Designing a nanobody against a family I36 peptidase inhibitor

The site on this family I36 peptidase inhibitor from Micrococcaceae posed a mixed chemical problem. Its strands and glycine-rich loops presented nonpolar side chains beside polar backbone groups, and a binder had to cover the former without leaving the latter short of hydrogen-bond partners. All structures and outcomes described here were predicted from models of the complex, not measured.

Target sequence: MRVFKAGLMTVAAAFAGIAGVATPAQAATGWDRCEVGYFCAFTGPNGTGVIAQYKVGDPDLSDGIGPTGMDDNIESIWNRTGSMWAVHRQIGGQQGWAMGAGAKLGYLGDFANRISVITRY

Starting nanobody: QVQLVESGGGLVQPGGSLRLSCAASGFTFSDYQMNWVRQPPGKGLEWVSGISWEGGIPVYADSVEGRFTIIRDNDKKMVYLQMTSLKTEDTAVYYCAKDRGTYGADPESRLDHEGQGTQVTVSS

Co-folded model of the target and the binder:
Amino acid sequence: MRVFKAGLMTVAAAFAGIAGVATPAQAATGWDRCEVGYFCAFTGPNGTGVIAQYKVGDPDLSDGIGPTGMDDNIESIWNRTGSMWAVHRQIGGQQGWAMGAGAKLGYLGDFANRISVITRY
Amino acid sequence: QVQLVESGGGLVQPGGSLRLSCAASGFTFSDYQMNWVRQPPGKGLEWVSGISWEGGIPVYADSVEGRFTIIRDNDKKMVYLQMTSLKTEDTAVYYCAKDRGTYGADPESRLDHEGQGTQVTVSS
């Protein structure tokens, strides 16, 4: 069974009424929710889970400024900006993982669920 | 004195393969993310791939994902870029670059290259 059939279907016009929304998300897969011009963070691997889109960095993912629910919860990223970005495991930390323009990473290894800072350069 | 010495470039036909090497000295190699960047003819630098200092996973620009593999050897202080399925748009001077990933650092200083680079030419 395909992933998008559990509750979401493609862009066909007709719906059964109860599933309701064959949303724009049916045409957009997990990764495709990341719009061009954004750095995207996802709470699941390979662009799955909840998405947050950033145009600017977030020096403290836990402070409620910007997208919520991402502190220590990020498992994949896609940098669809033209800029260098980095992710860091602690606020004010020295060593971040640079994510150059176009960087797409479905698994974060030791950074999975440990990112507290996103920096745009 | 920091030194990064690139080698392994050459002339290859489309669809061909090359392996680039970068020998590093003059800094604590294992403290840095290592990157490949390239400069196509008449264009600015573009980031190609990076690999974190230890325990990290390689990351690739979308344009090279699935075709290029970055590898580091901390014991030998070497970074490699295995390139396959080469295309004419891969033609560039390739540089390796170190990056400490310091929060708030100037973007230009994060991807400084030090070496002369190595020319890759993909041409029929």

Residues were numbered sequentially along each chain, not by an antibody scheme. Each variant carried one edit to the nanobody, made on the best design so far.

P107A replaced a proline that rested against target Y121. The variant ranked worse and was dropped. It could not be placed reliably on the target, perhaps because the proline had supported that contact or the shape of the starting loop.

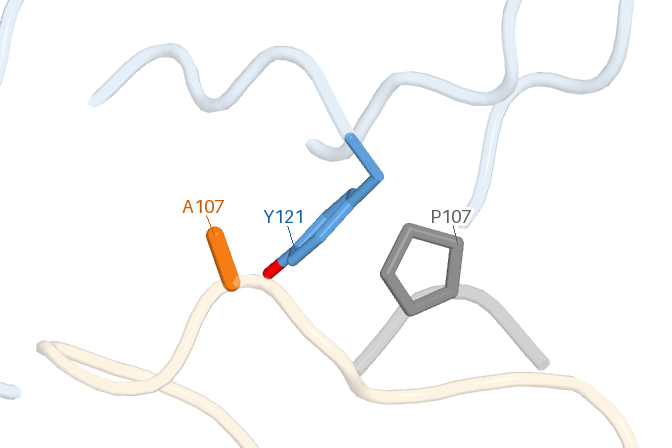
P107A near target Y121, with the variant laid onto the earlier pose, the old side chain gray, the new one orange and the target blue. The close-ups each come from a single predicted structure, whose polar contacts are dashed; the text goes by what most predictions agree on, which may be fewer bonds.

R110K put lysine in place of an arginine that lay against target Y121 and hydrogen-bonded to it. This was computed to be unfavorable, and no dependable binding mode emerged. Positive charge alone apparently could not do the arginine's job.

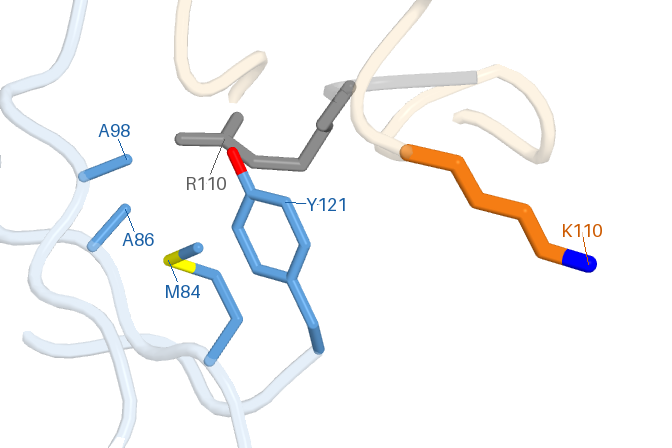
R110K with target M84, A86, A98 and Y121.

D31Y changed an aspartate whose backbone hydrogen-bonded to target Q95. The variant was expected to be a weaker binder, and its position on the target was uncertain. Tyrosine could in principle have made the same backbone bond, so the contacts did not explain the result.

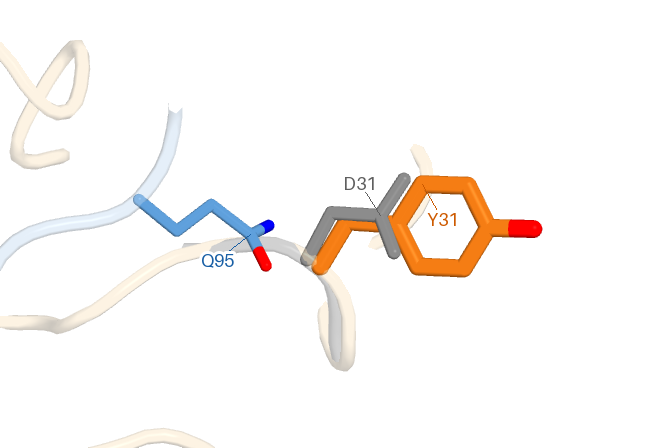
D31Y near target Q95, with the variant laid onto the earlier pose.

R110P exchanged the arginine bonded to target Y121 for proline. The modelled interface improved, and this became the best design so far. Proline gave up the hydrogen bond but touched target M84, A98 and Y121. Binder Q33 gained contact with target W97, and binder W47 with target M84 and A101, while binder D62, Y103 and P107 lost their hold on target G102, T119 and Y121, respectively. A compact, rigid ring probably suited this nonpolar patch.

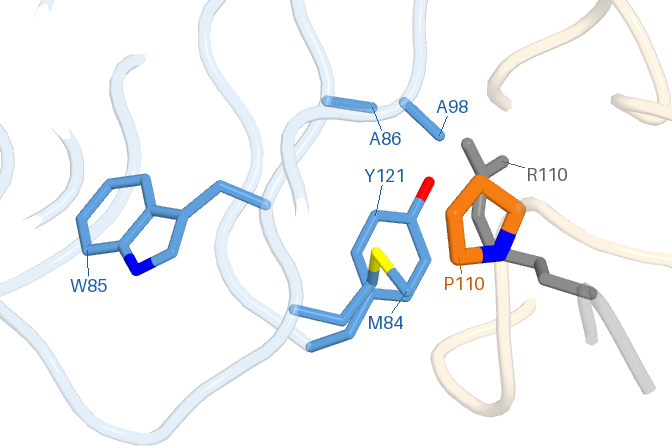
R110P with target M84, W85, A86, A98 and Y121.

P107A was then made alongside binder P110, where P107 only grazed target Y121. The variant ranked better, and the edit was carried forward. Alanine made equally little contact, leaving the gain unexplained. The same edit had hurt the starting design, which suggested that this proline was useful only while it leaned on the target.

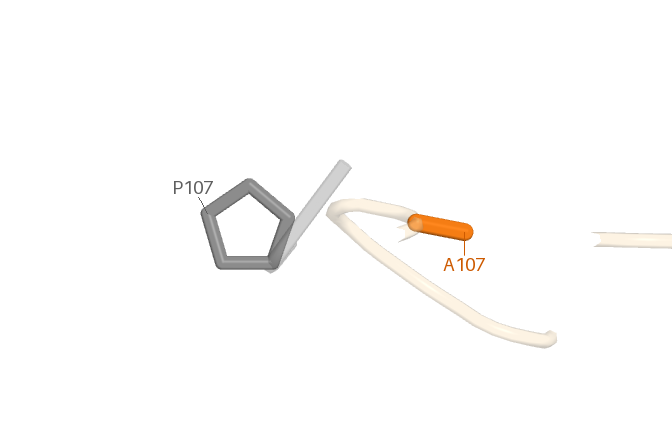
P107A, with the old binder laid onto the new pose and no target residue close enough to draw.

D99Q replaced an aspartate that hydrogen-bonded to the backbone of target A98. The variant ranked far worse and gave no trustworthy complex. The longer polar side chain may have disturbed that bond while offering little in return.

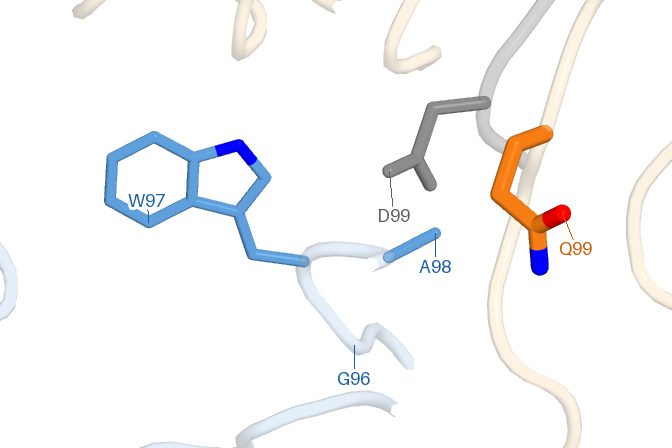
D99Q with target G96, W97 and A98.

V59Q altered a valine that sat against target A103 and L105. The modelled interface deteriorated. Glutamine reached the same residues, but its amide was probably a poorer partner for their hydrocarbon side chains.

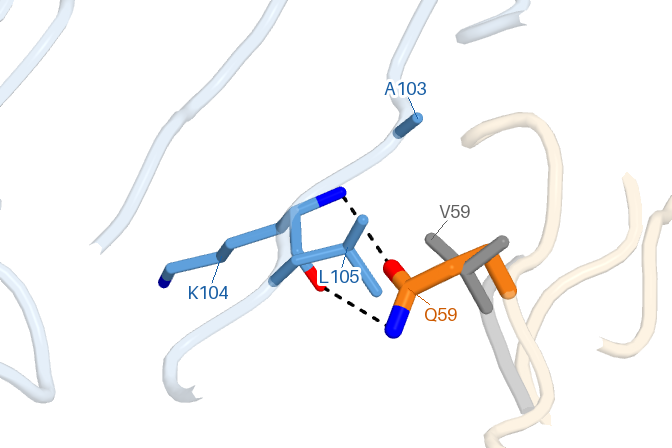
V59Q with target A103, K104 and L105.

P58I replaced a proline that only brushed target L105. A weaker binder was expected. Isoleucine stayed just as peripheral, while binder W47 lost contact with target A101 and binder W53 with target W97. The proline may have helped position the surrounding residues.

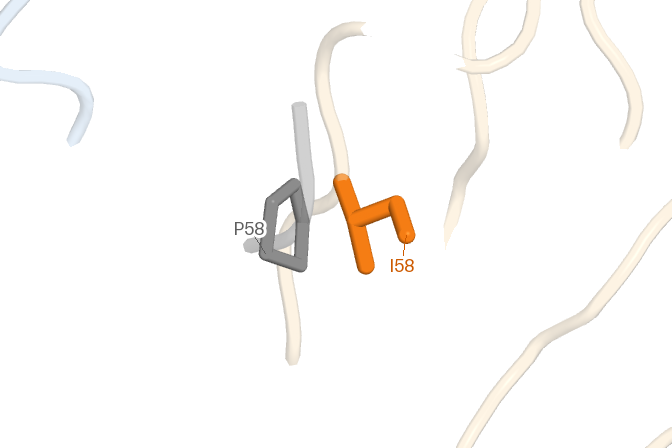
P58I, with no target residue close enough to draw.

S52W substituted tryptophan for a serine lying against target W97. The edit was computed to be strongly unfavorable. Tryptophan still met that residue, but binder W53 lost target F111, suggesting that the added bulk displaced its neighbor.

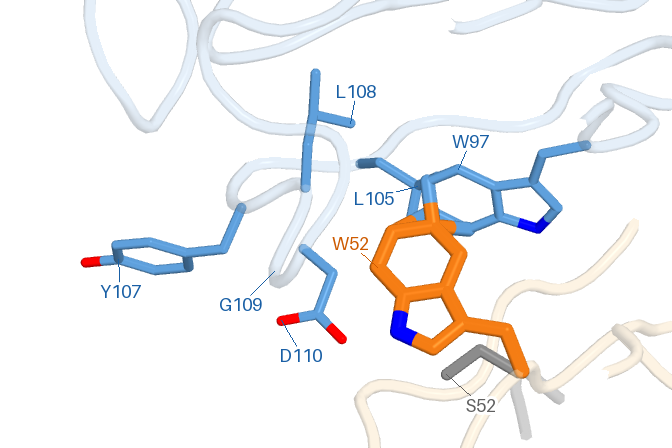
S52W with target W97, L105 and Y107 through D110.

S109R changed a serine in marginal contact with target Y121. The variant ranked far worse. Arginine found no consistent partner on the target. It may have disturbed the binder's loop, but the contacts did not account for so large a drop.

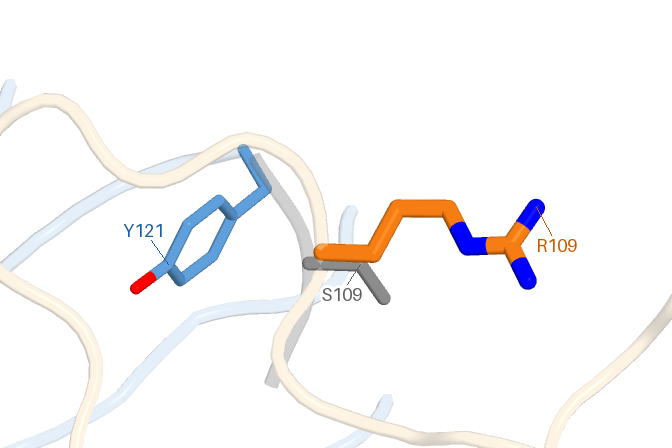
S109R with target Y121.

P110M replaced the proline seated against target M84, A98 and Y121. The modelled interface deteriorated sharply. Methionine kept those partners, binder D62 regained its backbone bond to target G102, and binder A107 met target Y121. However, binder Q33 lost target W97, and binder D99 and L111 both lost target A98. Like arginine and lysine, methionine is long and flexible, so proline's shape and stiffness probably mattered more than nonpolar character alone.

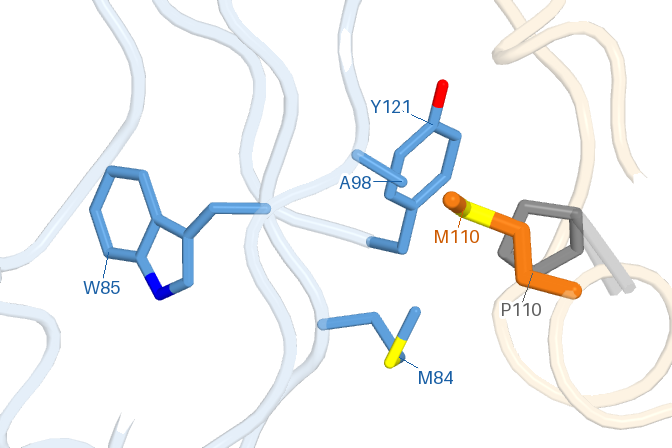
P110M with target M84, W85, A98 and Y121, the old binder laid onto the new pose.

L111W enlarged a leucine that touched target M84 and A98. The variant was expected to be a much weaker binder. Tryptophan retained only M84 of that pair, and binder W53 lost target W97. The broad ring probably fitted poorly in the leucine's space.

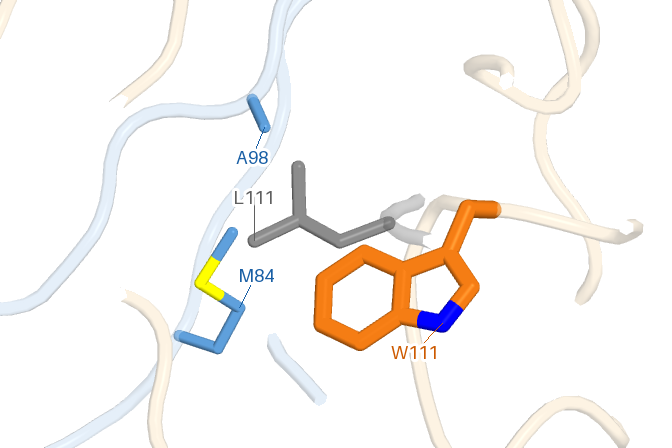
L111W with target M84 and A98.

G101L added a side chain to a glycine that shared a backbone-to-backbone hydrogen bond with target G96. It ranked far worse. The bond disappeared, leucine merely skimmed target Q94, Q95 and G96, and binder L111 lost target A98. Glycine likely allowed a close approach or loop shape that leucine could not.

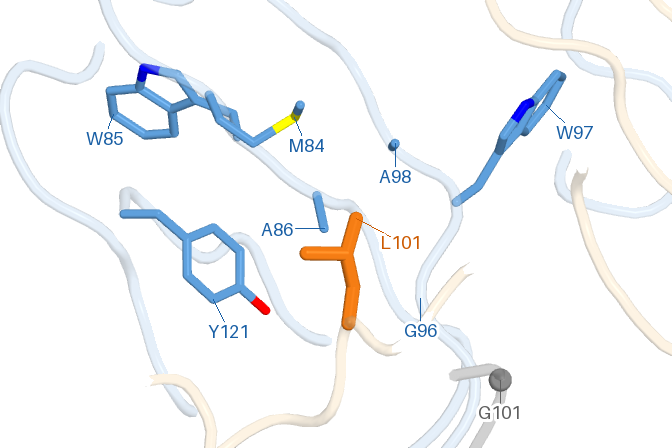
G101L with target M84 through A86, G96 through A98 and Y121, the old binder laid onto the new pose.

Q33E changed a glutamine that lay against target W97 and hydrogen-bonded to the backbone of target A98. This was computed to be highly unfavorable, and the binder's placement became unreliable. Charged glutamate cannot donate a hydrogen bond as the amide can, and it was probably costly to bury here.

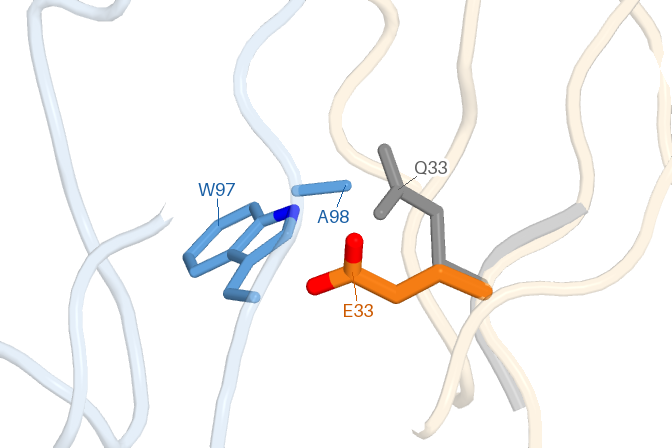
Q33E near target W97 and A98, with the variant laid onto the earlier pose.

S52V swapped the serine beside target W97 for valine. Much weaker binding was predicted, with no convincing arrangement of the complex. Either the branching or the missing hydroxyl could have been responsible.

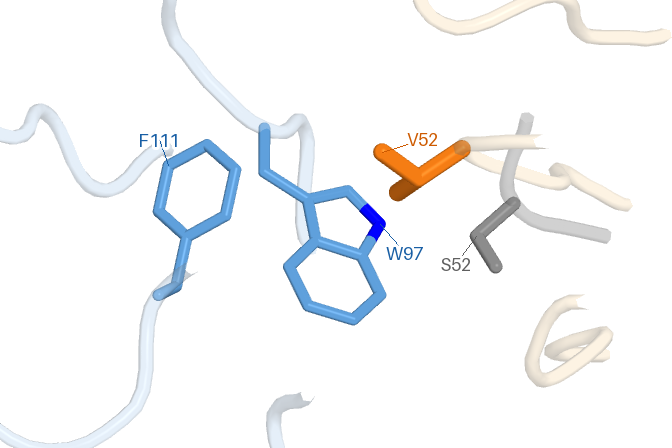
S52V with target W97 and F111.

D99F put phenylalanine in place of the aspartate bonded to the backbone of target A98. The variant ranked better and became the best design so far. The ring lay across target A86, H88, G96, W97 and A98. Binder Y32 gained a hydrogen bond to target Q94, and binder W53 and V59 reached target G96 and W97, respectively. Binder W47 lost target A101, and binder G101 lost its bond to target G96. Broad nonpolar contact, which glutamine could not offer, seemed to outweigh the lost bonds.

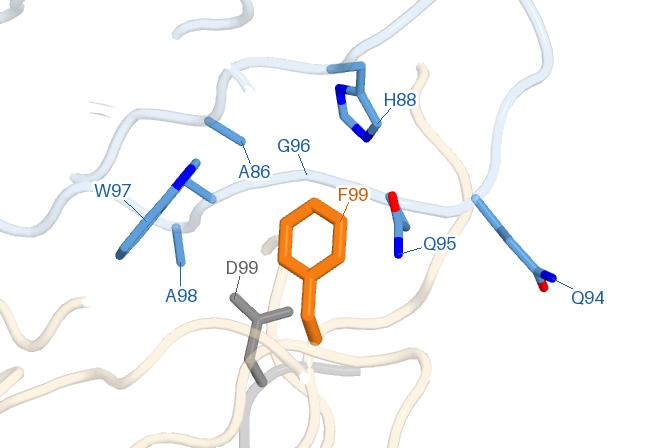
D99F with target A86, H88 and Q94 through A98.

S52T added a methyl group to the serine touching target W97. The modelled interface deteriorated. Threonine kept that contact, but binder W53 and V59 lost theirs with the same tryptophan. Binder Y32 also lost its bond to target Q94, and binder E54 came close to the likewise negative target D110. Since tryptophan and valine had also fared badly, the position appeared to have little room beyond serine.

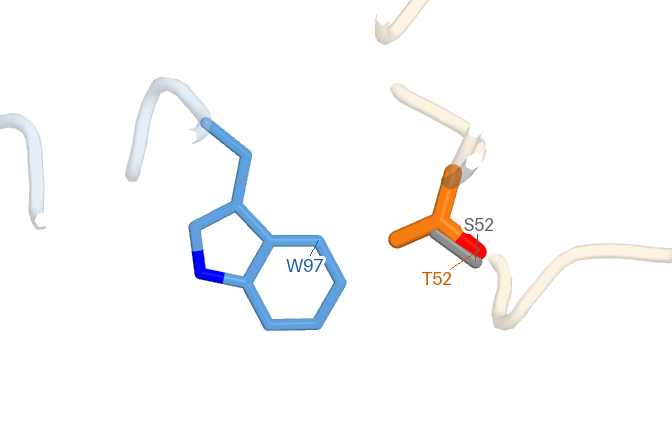
S52T with target W97.

I57R replaced an isoleucine resting on target W97 and L108. The variant was expected to be a weaker binder. Arginine kept both partners, reached target G109 and hydrogen-bonded to the backbone of target Y107, while binder V59 gained target K104. Yet binder Y32, W53 and V59 lost target Q94, G96 and W97, respectively. Those losses, or a charge placed on a nonpolar patch, probably cost more than the additions returned.

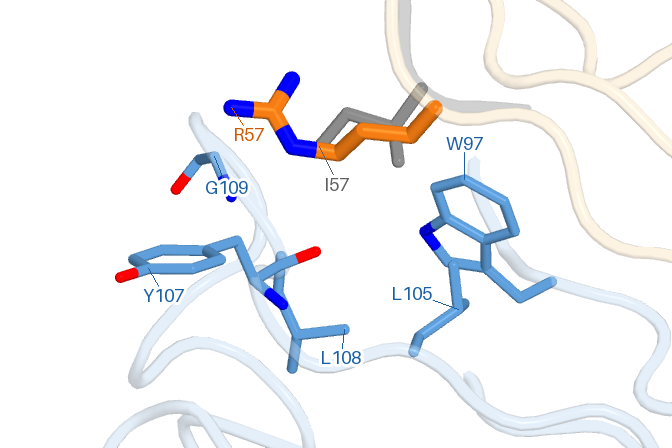
I57R with target W97, L105, Y107, L108 and G109.

The best design overall carried D99F, P107A and R110P. It ranked far better than the start, and its interface was predicted with confidence.

Final nanobody: QVQLVESGGGLVQPGGSLRLSCAASGFTFSDYQMNWVRQPPGKGLEWVSGISWEGGIPVYADSVEGRFTIIRDNDKKMVYLQMTSLKTEDTAVYYCAKFRGTYGADAESPLDHEGQGTQVTVSS

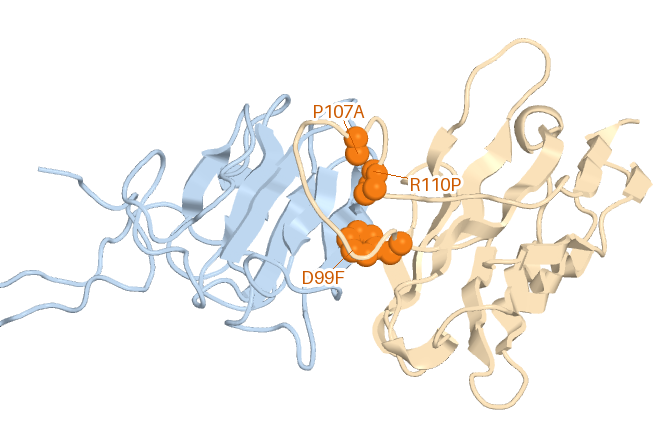
The final complex, with the target pale blue, the binder pale orange and the side chains changed by D99F, P107A and R110P as orange spheres.

The predictions favored a binder that closely covered the target strand from G96 to A98 and the nonpolar patches around it. On the binder, that meant an aromatic ring at 99, a neutral amide at 33 to bond with the target backbone, and compact P110 with aliphatic L111 over target M84, A86, A98 and Y121. Nonpolar I57 and V59 on the binder suited target W97, L105 and L108. Binder Y32, W47, W53 and Y103 completed the interface, although they were never varied.

The predictions also favored keeping binder S52, G101 and S109 small and retaining P58, and they preferred alanine at 107 only once P110 was present. They disfavored extra bulk at 52 or 111, charge at 33 or 57, glutamine at 59 or 99, and long, flexible side chains at 110.